Recognition of Edwardsiella MsrB by a helical minibinder

A tryptophan, with its broad indole ring, lay in the middle of the site addressed on peptide methionine sulfoxide reductase MsrB from Edwardsiella, an enzyme that repairs oxidized methionine. The binder was a helical protein of 64 residues. All structures were computed rather than measured, and each effect on binding was judged from how a prediction model scored the interface.

Target sequence: MAKENHSLSPPQLTEMQRYVTHERGTEPPFSGKLLYNQQEGIYHCLCCNSPLFYSDSKYESGCGWPSFFRPYQPDAIRYLDDHSHHMRRTEIRCAHCDAHLGHLFADGPAPTGERYCVNSAALHFHAAADDSWTAG

Starting binder sequence: EIDYLYIYENMDFEEAEDFIKENFPKYKLSKEQKEFLKSILGSKKINESYYFFFVDLLEFLKKQ

Predicted starting complex, target first:
């Protein structure tokens, strides 16, 4: 559900969720509620509920954050250069609402070789089996 | 300011853990954080994502 566009009051973001999505922070590794989630479904943007990743692209990278090897669709993600901390990364954001998601790395598995490294606290998971929603 | 590249390139896990304990005494690393730090610090493998694991963890600690 898009954050303010679905006629329902959105839940208040936790401090971690706001730190990640609005302040470009990174949650501590191995702490995310959705890190080990293996249910089938769709990971949406927590802030606007746009779909970002199918569960079939999620894989265990071992790096401590939810990892996906491709986006829901090519235009779901906005990419920005990030030159902080003396090395270049590619920041990834929700293309619809610009919420910070995490970073893109080139160390992912086949077929794409890409790793979308995403904060659990930026995600809203919609489980296919029981139609439930889980905020990260 | 924390020199993340120096720490990543020059410290083993025990030295990095001591650094964290000295500079962020209220934070206790989880088991998984320790295991992953052990696997990436002191390794001969230079890896961009391992460097940024370290950067992102310490930046979070600075914000507590």

Helix 4 of the binder supplied most of the starting interface. Its F53 rested against target P29, F30, C63 and W65, while D56 touched target T26 and W65 and formed a salt bridge with target R89. Toward one end, binder S49 hydrogen-bonded to target D107 and R115, and binder Y51 to the backbone of target H85. Toward the other, binder F60 met target M16 and P28. Helix 3 added E32, Q33 and F36 around target P29 and F30.

In each round, a script applied several edits to the working design, meaning the best design up to that point.

Round 1 made Q33L, D56E and F60L, and the modelled interaction became much weaker. Binder Q33 had hydrogen-bonded to the backbone of target P29, which a leucine side chain cannot do. The other edits lengthened the acid paired with target R89 and removed the ring beside target M16 and P28. The variant could not be placed reliably, so its contacts were unknown and the starting design was kept.

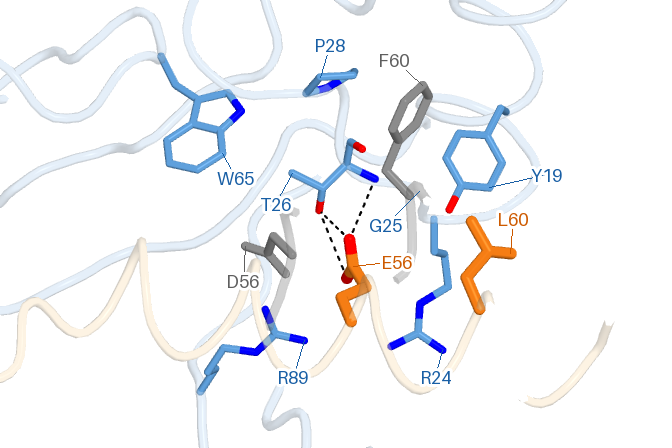
Binder edits D56E and F60L are shown near target T26, P28 and R89, with old side chains gray, new ones orange and target residues blue. The close-ups each come from a single predicted structure, whose polar contacts are dashed; the text goes by what most predictions agree on, which may be fewer bonds.

Round 2 combined E32V, Q33Y, F36Q and E48F, and was far inferior by the score. Binder E32 and F36 had both leaned on target F30, whereas E48 only grazed target M87 and R88. No dependable complex emerged, and the edits were dropped. Putting a polar amide in place of a ring beside target F30 was one plausible cost.

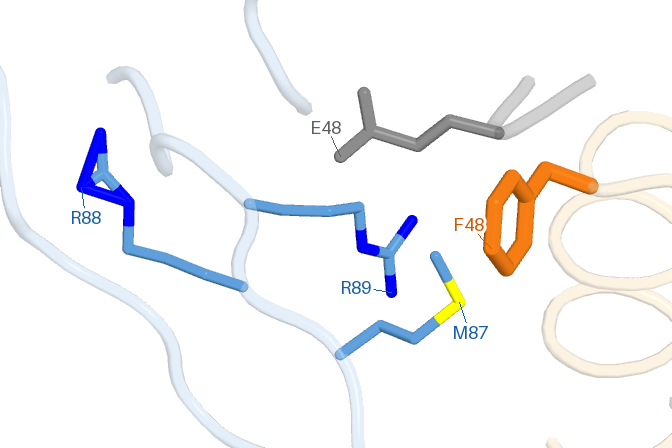
Binder edit E48F is shown near target M87, R88 and R89.

Round 3 tried E32Q, Y51I, F52Y and D56F, a set predicted to be strongly deleterious and not retained. Phenylalanine could not supply the charge that binder D56 had offered target R89, and isoleucine had no polar group for the backbone of target H85. With the binding geometry uncertain, these remained chemical inferences.

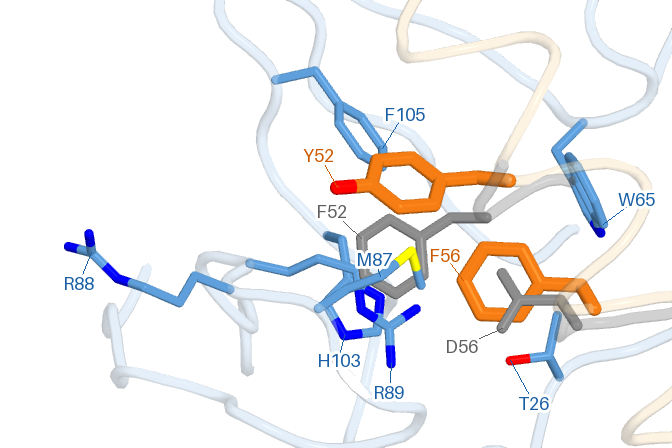
Binder edits F52Y and D56F are shown with target W65, M87, R89 and F105.

Round 4 introduced F36E, S49N, Y51R and D56L, which were expected to reduce affinity greatly. Charged side chains replaced rings that had lain against target F30 and M87, while the partner of target R89 lost its charge. This reversal of polarity probably suited the surface poorly, although the model gave no trustworthy arrangement to inspect. The starting design stayed.

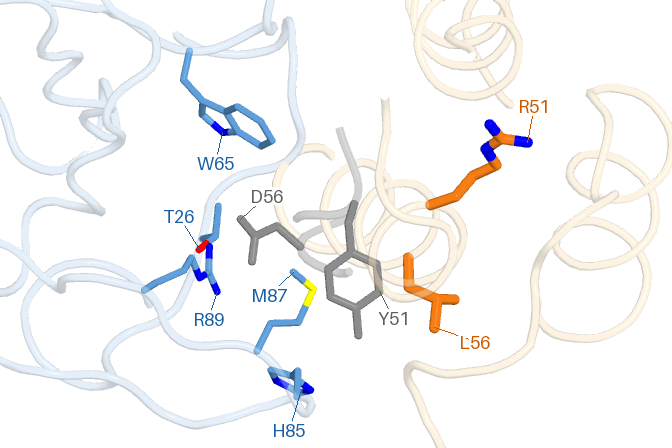
Binder edits D56L and Y51R are shown with target H85, M87 and R89.

Round 5 made Y4F, E32K, F52Q and F53H, and the result was superior by the score. The smaller H53 gave up the contacts of F53 with target P29, F30 and C63, lay against target W65 and F105, and hydrogen-bonded to target R115. Histidine offers both a flat ring and a nitrogen that can accept a hydrogen bond, a plausible match for aromatic residues beside an arginine.

On binder helix 1, F4 settled against target H85, which Y4 had only brushed, while binder K32 and Q52 kept their predecessors' partners. Binder F36 shifted from target C63 toward P29 and W65, and binder D56 and L57 lost their packing against target W65 and P29, respectively. No edit could be credited alone, and all four entered the working design.

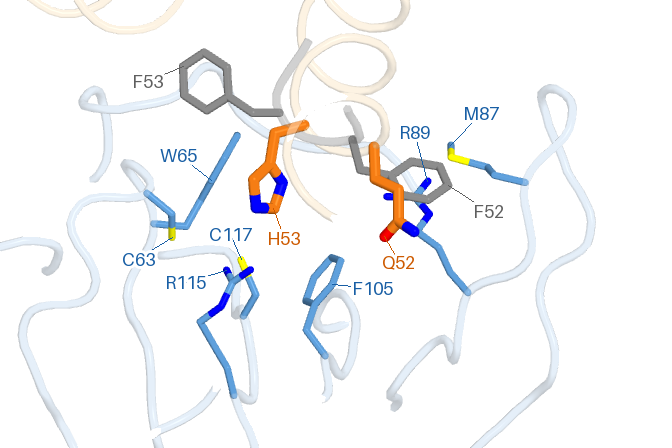
Binder edits F53H and F52Q are shown with target W65, R89, F105 and R115.

Round 6 applied F4T, F36Y and Y51F, and the modelled interaction weakened sharply. Binder F4 and Y51 had both engaged target H85, but neither T4 nor F51 held a stable contact. Threonine was probably too short, and phenylalanine lacked the hydroxyl that presumably bonded to the target backbone. Binder Y36 kept target F30 but exchanged P29 and W65 for C63. The set was discarded.

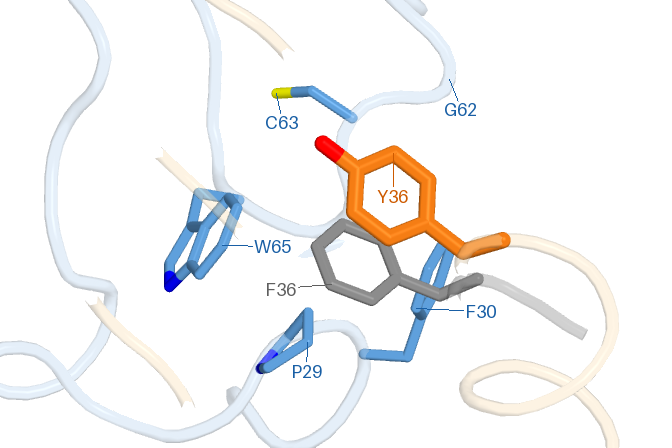
Binder edit F36Y is shown with target P29, F30, C63 and W65.

Round 7 tested Q33F, D56E and E59R, together predicted to be highly deleterious. The original binder residues had made polar contacts with the target's P29 backbone, R89 and H85, respectively. Glutamate kept the charge at position 56 but may have placed it poorly. No reliable placement was available to separate the effects, and the working design was unchanged.

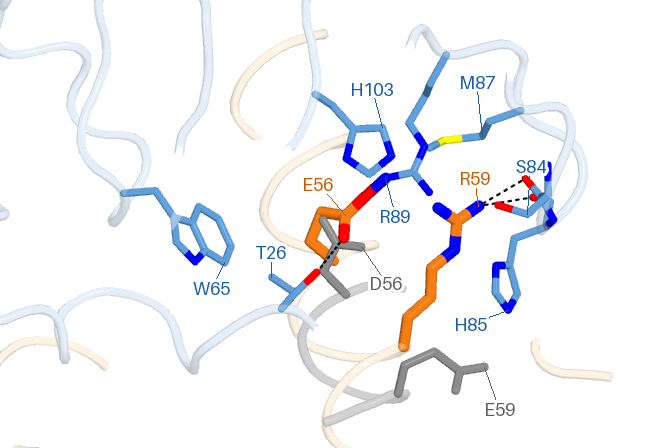
Binder edits D56E and E59R are shown with target T26, H85 and R89.

Round 8 brought F4I, H53Y, F60G and K63F, and was greatly inferior by the score. Tyrosine may have been too long for the space binder H53 occupied beside target W65 and R115. Glycine removed the side chain covering target M16 and P28, and also tends to destabilize helices. The new contacts could not be established, and nothing was carried forward.

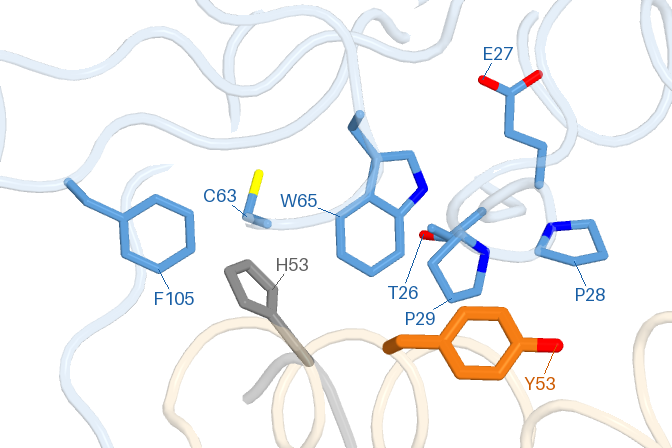
Binder edit H53Y is shown with target P29, C63, W65 and F105.

Round 9 made E48K, Q52F and L57F, which were expected to enhance affinity. Binder E48 had lacked a steady partner, whereas K48 donated a hydrogen bond to the backbone of target R88. The restored binder F52 added target R88 to its contacts with M87, R89 and F105. Binder F57 covered target P28 and P29, where leucine had scarcely reached P29.

Aromatic faces pack well against proline rings and methionine, so fuller packing may have helped, despite looser contact between binder Q33 and target P29 and between binder V55 and target M87. All three edits joined the working design. Because position 52 had now changed in both directions within improved variants, its own contribution remained unresolved.

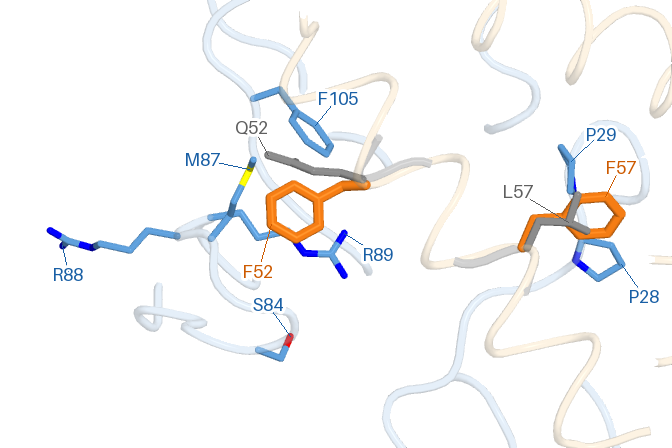
Binder edits Q52F and L57F are shown with target P28, P29, M87 and R89.

Round 10 combined F36Q, Y51L, F52Q and D56S, and the modelled interaction became far weaker. The binder lost rings facing target F30, M87 and F105, along with the acid facing target R89, and had no well-defined position. Since Q52 had been tolerated earlier, the other edits or their combination seemed the likelier cause. None was kept.

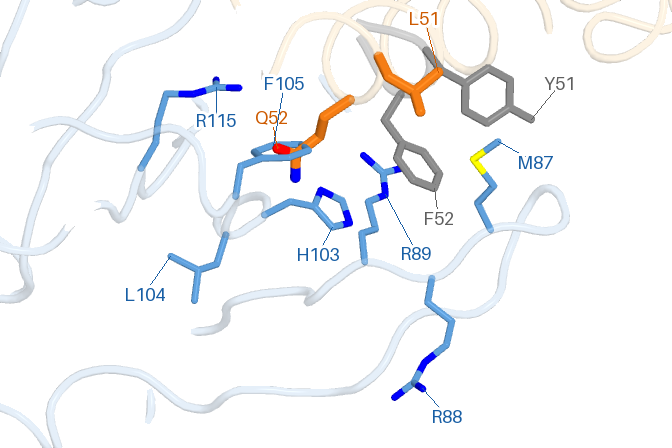
Binder edits F52Q and Y51L are shown with target M87, R89 and F105.

Round 11 introduced Y27F, F52L, H53D and K63N, predicted to be strongly deleterious. Binder L52 no longer reached target R88 or F105, and N63 barely met target Y19, against which lysine had rested. Binder D53 retained target W65 but lost F105 and the hydrogen bond to R115, suggesting that a negative charge could not substitute for histidine's shape and reach. Binder position 27 was peripheral before and after. The variant was set aside.

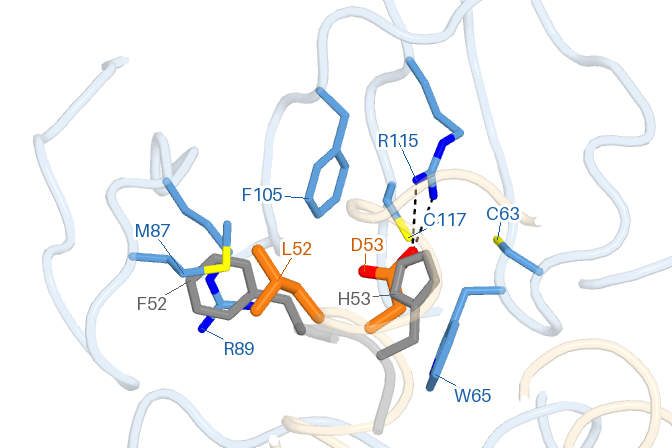
Binder edits F52L and H53D are shown with target W65, M87, F105 and R115.

Round 12 tried Y51F, F52R and F57Q, and proved far inferior by the score. Arginine put a positive charge where binder F52 had touched target R88 and R89, possibly causing repulsion, and glutamine removed the ring over target P28 and P29. The predicted complex was too uncertain to confirm either explanation, and the working design stood.

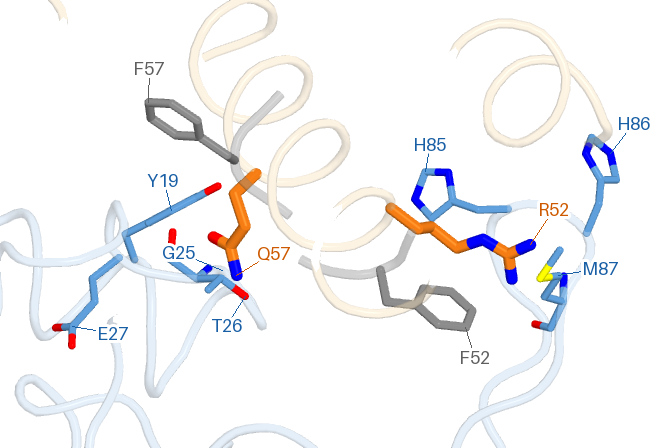
Binder edits F52R and F57Q are shown with target T26, H85 and M87.

Round 13 made K32R, F36Y, F57Y and F60Y, which were expected to reduce affinity substantially. Although each edit was conservative, the tyrosines added hydroxyls to rings that had faced largely nonpolar target residues, including M16, P28, P29 and F30. Burying a hydroxyl without a partner is costly and may have mattered here, but no credible geometry was obtained. The edits were dropped.

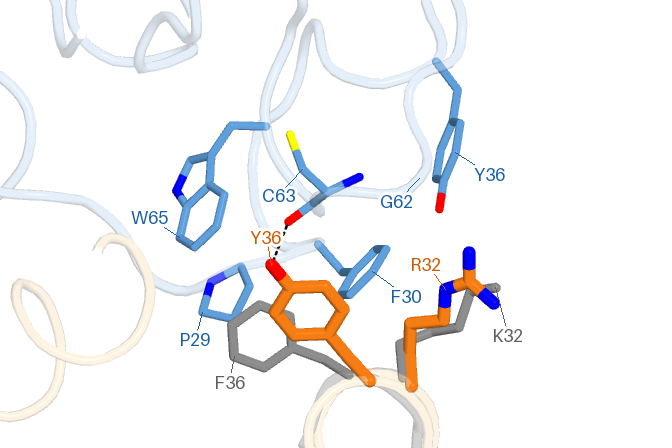
Binder edits F36Y and K32R are shown with target P29, F30 and W65.

Round 14 applied F4D, Y51F and V55T, giving a much weaker modelled interaction. All three original residues had touched target H85. Afterward, binder D4 had no stable contact, F51 only skimmed target M87, and T55 hardly reached target H85. Hydrogen bonds from binder K48 and E59 also disappeared. A new one from binder N47 to target D107 apparently did not offset the loosened hold on the target's H85 loop, and the set was not retained.

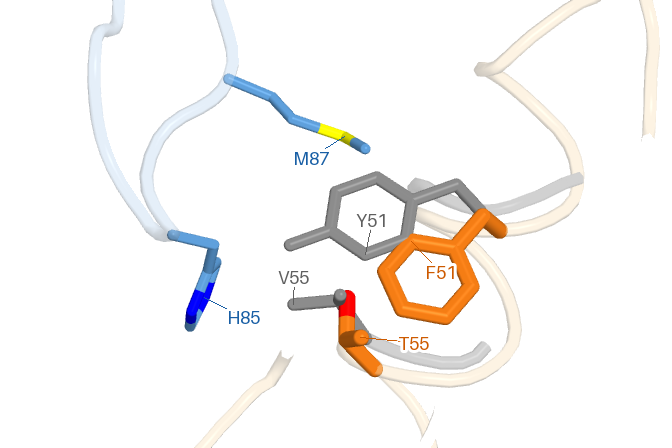
Binder edits Y51F and V55T are shown with target H85 and M87.

Round 15 tested L5V, F36L and F60I, predicted to be markedly deleterious. Binder L5 had been marginal, but F36 had spanned target P29, F30 and W65, and F60 had bridged target M16 and P28. The replacements were all nonpolar, suggesting that size and shape mattered beyond hydrophobicity. Their contacts were unresolved, and the working design remained as it was.

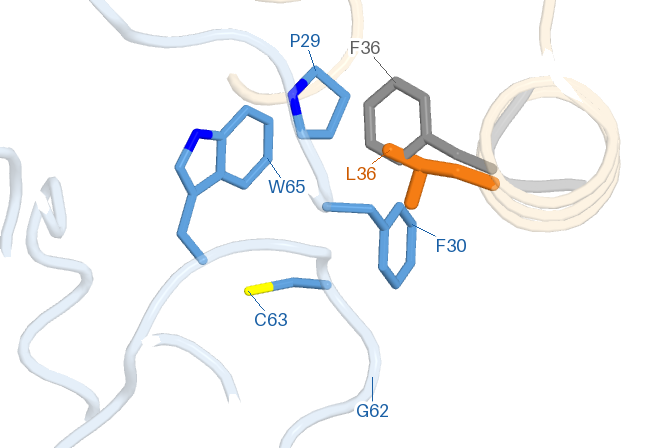
Binder edit F36L is shown with target P29, F30 and W65.

Round 16 combined F52Y, D56Y and F57M, and was far inferior by the score. A bulky neutral ring replaced the acid paired with target R89, and a flexible chain replaced the ring on target P28 and P29. The variant was discarded. Like every other variant that had altered binder D56, it could not be positioned with confidence, which pointed to that salt bridge without isolating it.

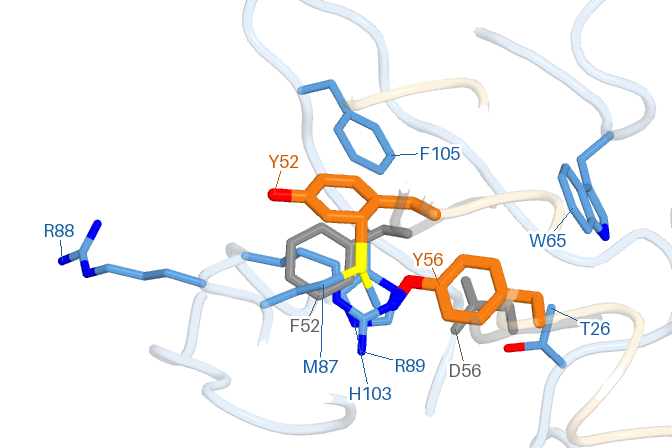
Binder edits F52Y and D56Y are shown with target T26, W65, M87 and R89.

Round 17 made F36Y, Y51F and F52Y, which were expected to reduce affinity greatly. Binder Y36 touched target C63 instead of W65, F51 lost the hydrogen bond to target H85, and Y52 lost target R88 and F105. Binder N47 and S49 gained hydrogen bonds to target D107 and R115, but binder K48 and H53 lost theirs. Merely redistributing hydroxyls thus seemed to unsettle neighboring contacts, and the edits were not kept.

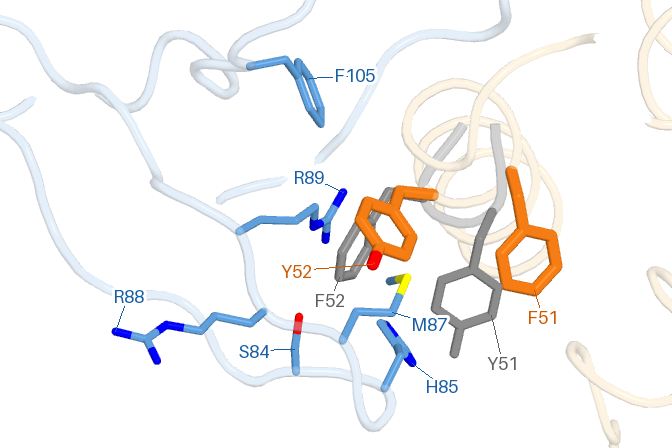
Binder edits F52Y and Y51F are shown with target H85, M87, R88 and F105.

Round 18 introduced E1Q, I7L and I46F, and the modelled interaction became stronger. None of the original residues had held a steady target contact, nor did Q1 or L7. Binder F46, however, reached from its loop to target M87, already flanked by binder Y51 and F52. Another ring against methionine was a plausible source of the gain, although the contacts could not reveal any contribution from the other edits. All three passed into the working design.

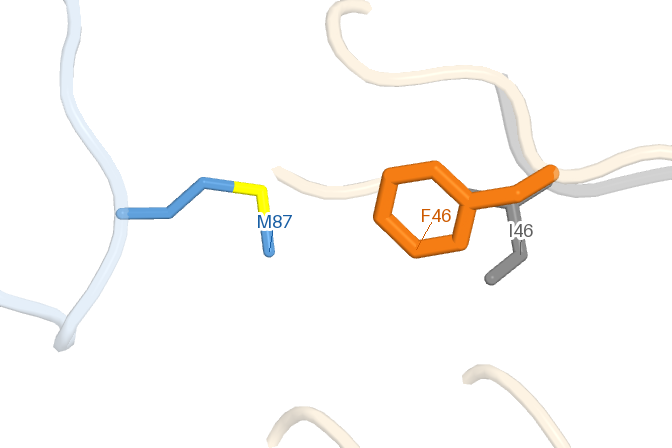
Binder edit I46F is shown with target M87.

Round 19 tried F4S, Y51N and H53V, a set predicted to be strongly deleterious. Binder S4 and N51 let go of target H85, while V53 kept target W65 but lost F105 and R115. Binder F36, F46 and K48 also lost contacts with target W65, M87 and R88, respectively. The smaller side chains probably could not span the same gaps, and they were not adopted.

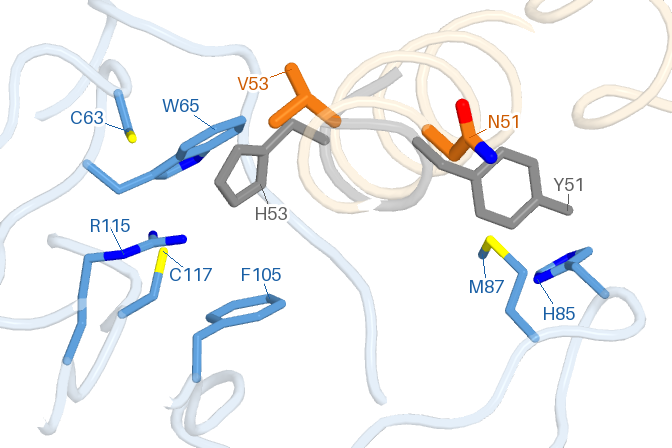
Binder edits H53V and Y51N are shown with target W65, H85, F105 and R115.

The best design overall came from round 18. It was far superior to the start by the score and had a confidently predicted interface. It carried E1Q, Y4F, I7L, E32K, I46F, E48K, F53H and L57F, with position 52 back at its original phenylalanine.

Final binder sequence: QIDFLYLYENMDFEEAEDFIKENFPKYKLSKKQKEFLKSILGSKKFNKSYYFHFVDFLEFLKKQ

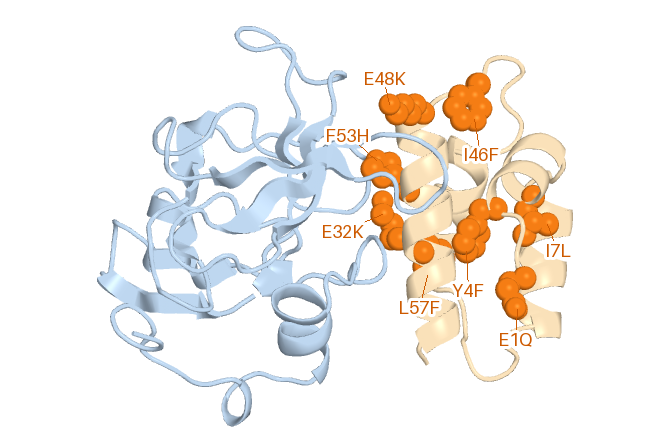
The final complex is shown with the target pale blue, the binder pale orange and the side chains that differ from the start as orange spheres.

Because edits always came in groups, the preferences of individual positions remained inferences. At the center, the predictions favored histidine at binder position 53, against target W65 and F105 and bonded to R115, and a short acid at position 56, paired with target R89. Around target H85 and M87, they favored tyrosine at binder position 51, phenylalanines at 4, 46 and 52, and valine at 55, although glutamine was tolerated at 52. Along target M16, P28, P29 and F30, they favored plain phenyl rings at binder positions 36, 57 and 60. Binder Q33, K48, S49 and E59 supplied the surrounding hydrogen bonds.

The predictions disfavored variants that replaced binder D56 or H53, removed the hydroxyl of Y51, or put small or polar residues at position 4. They likewise disfavored variants that shrank or added polarity to the rings at 36, 57 and 60. The preferred binder laid aromatic faces on the target's prolines, methionines and rings, and placed its polar groups where a partner was within reach.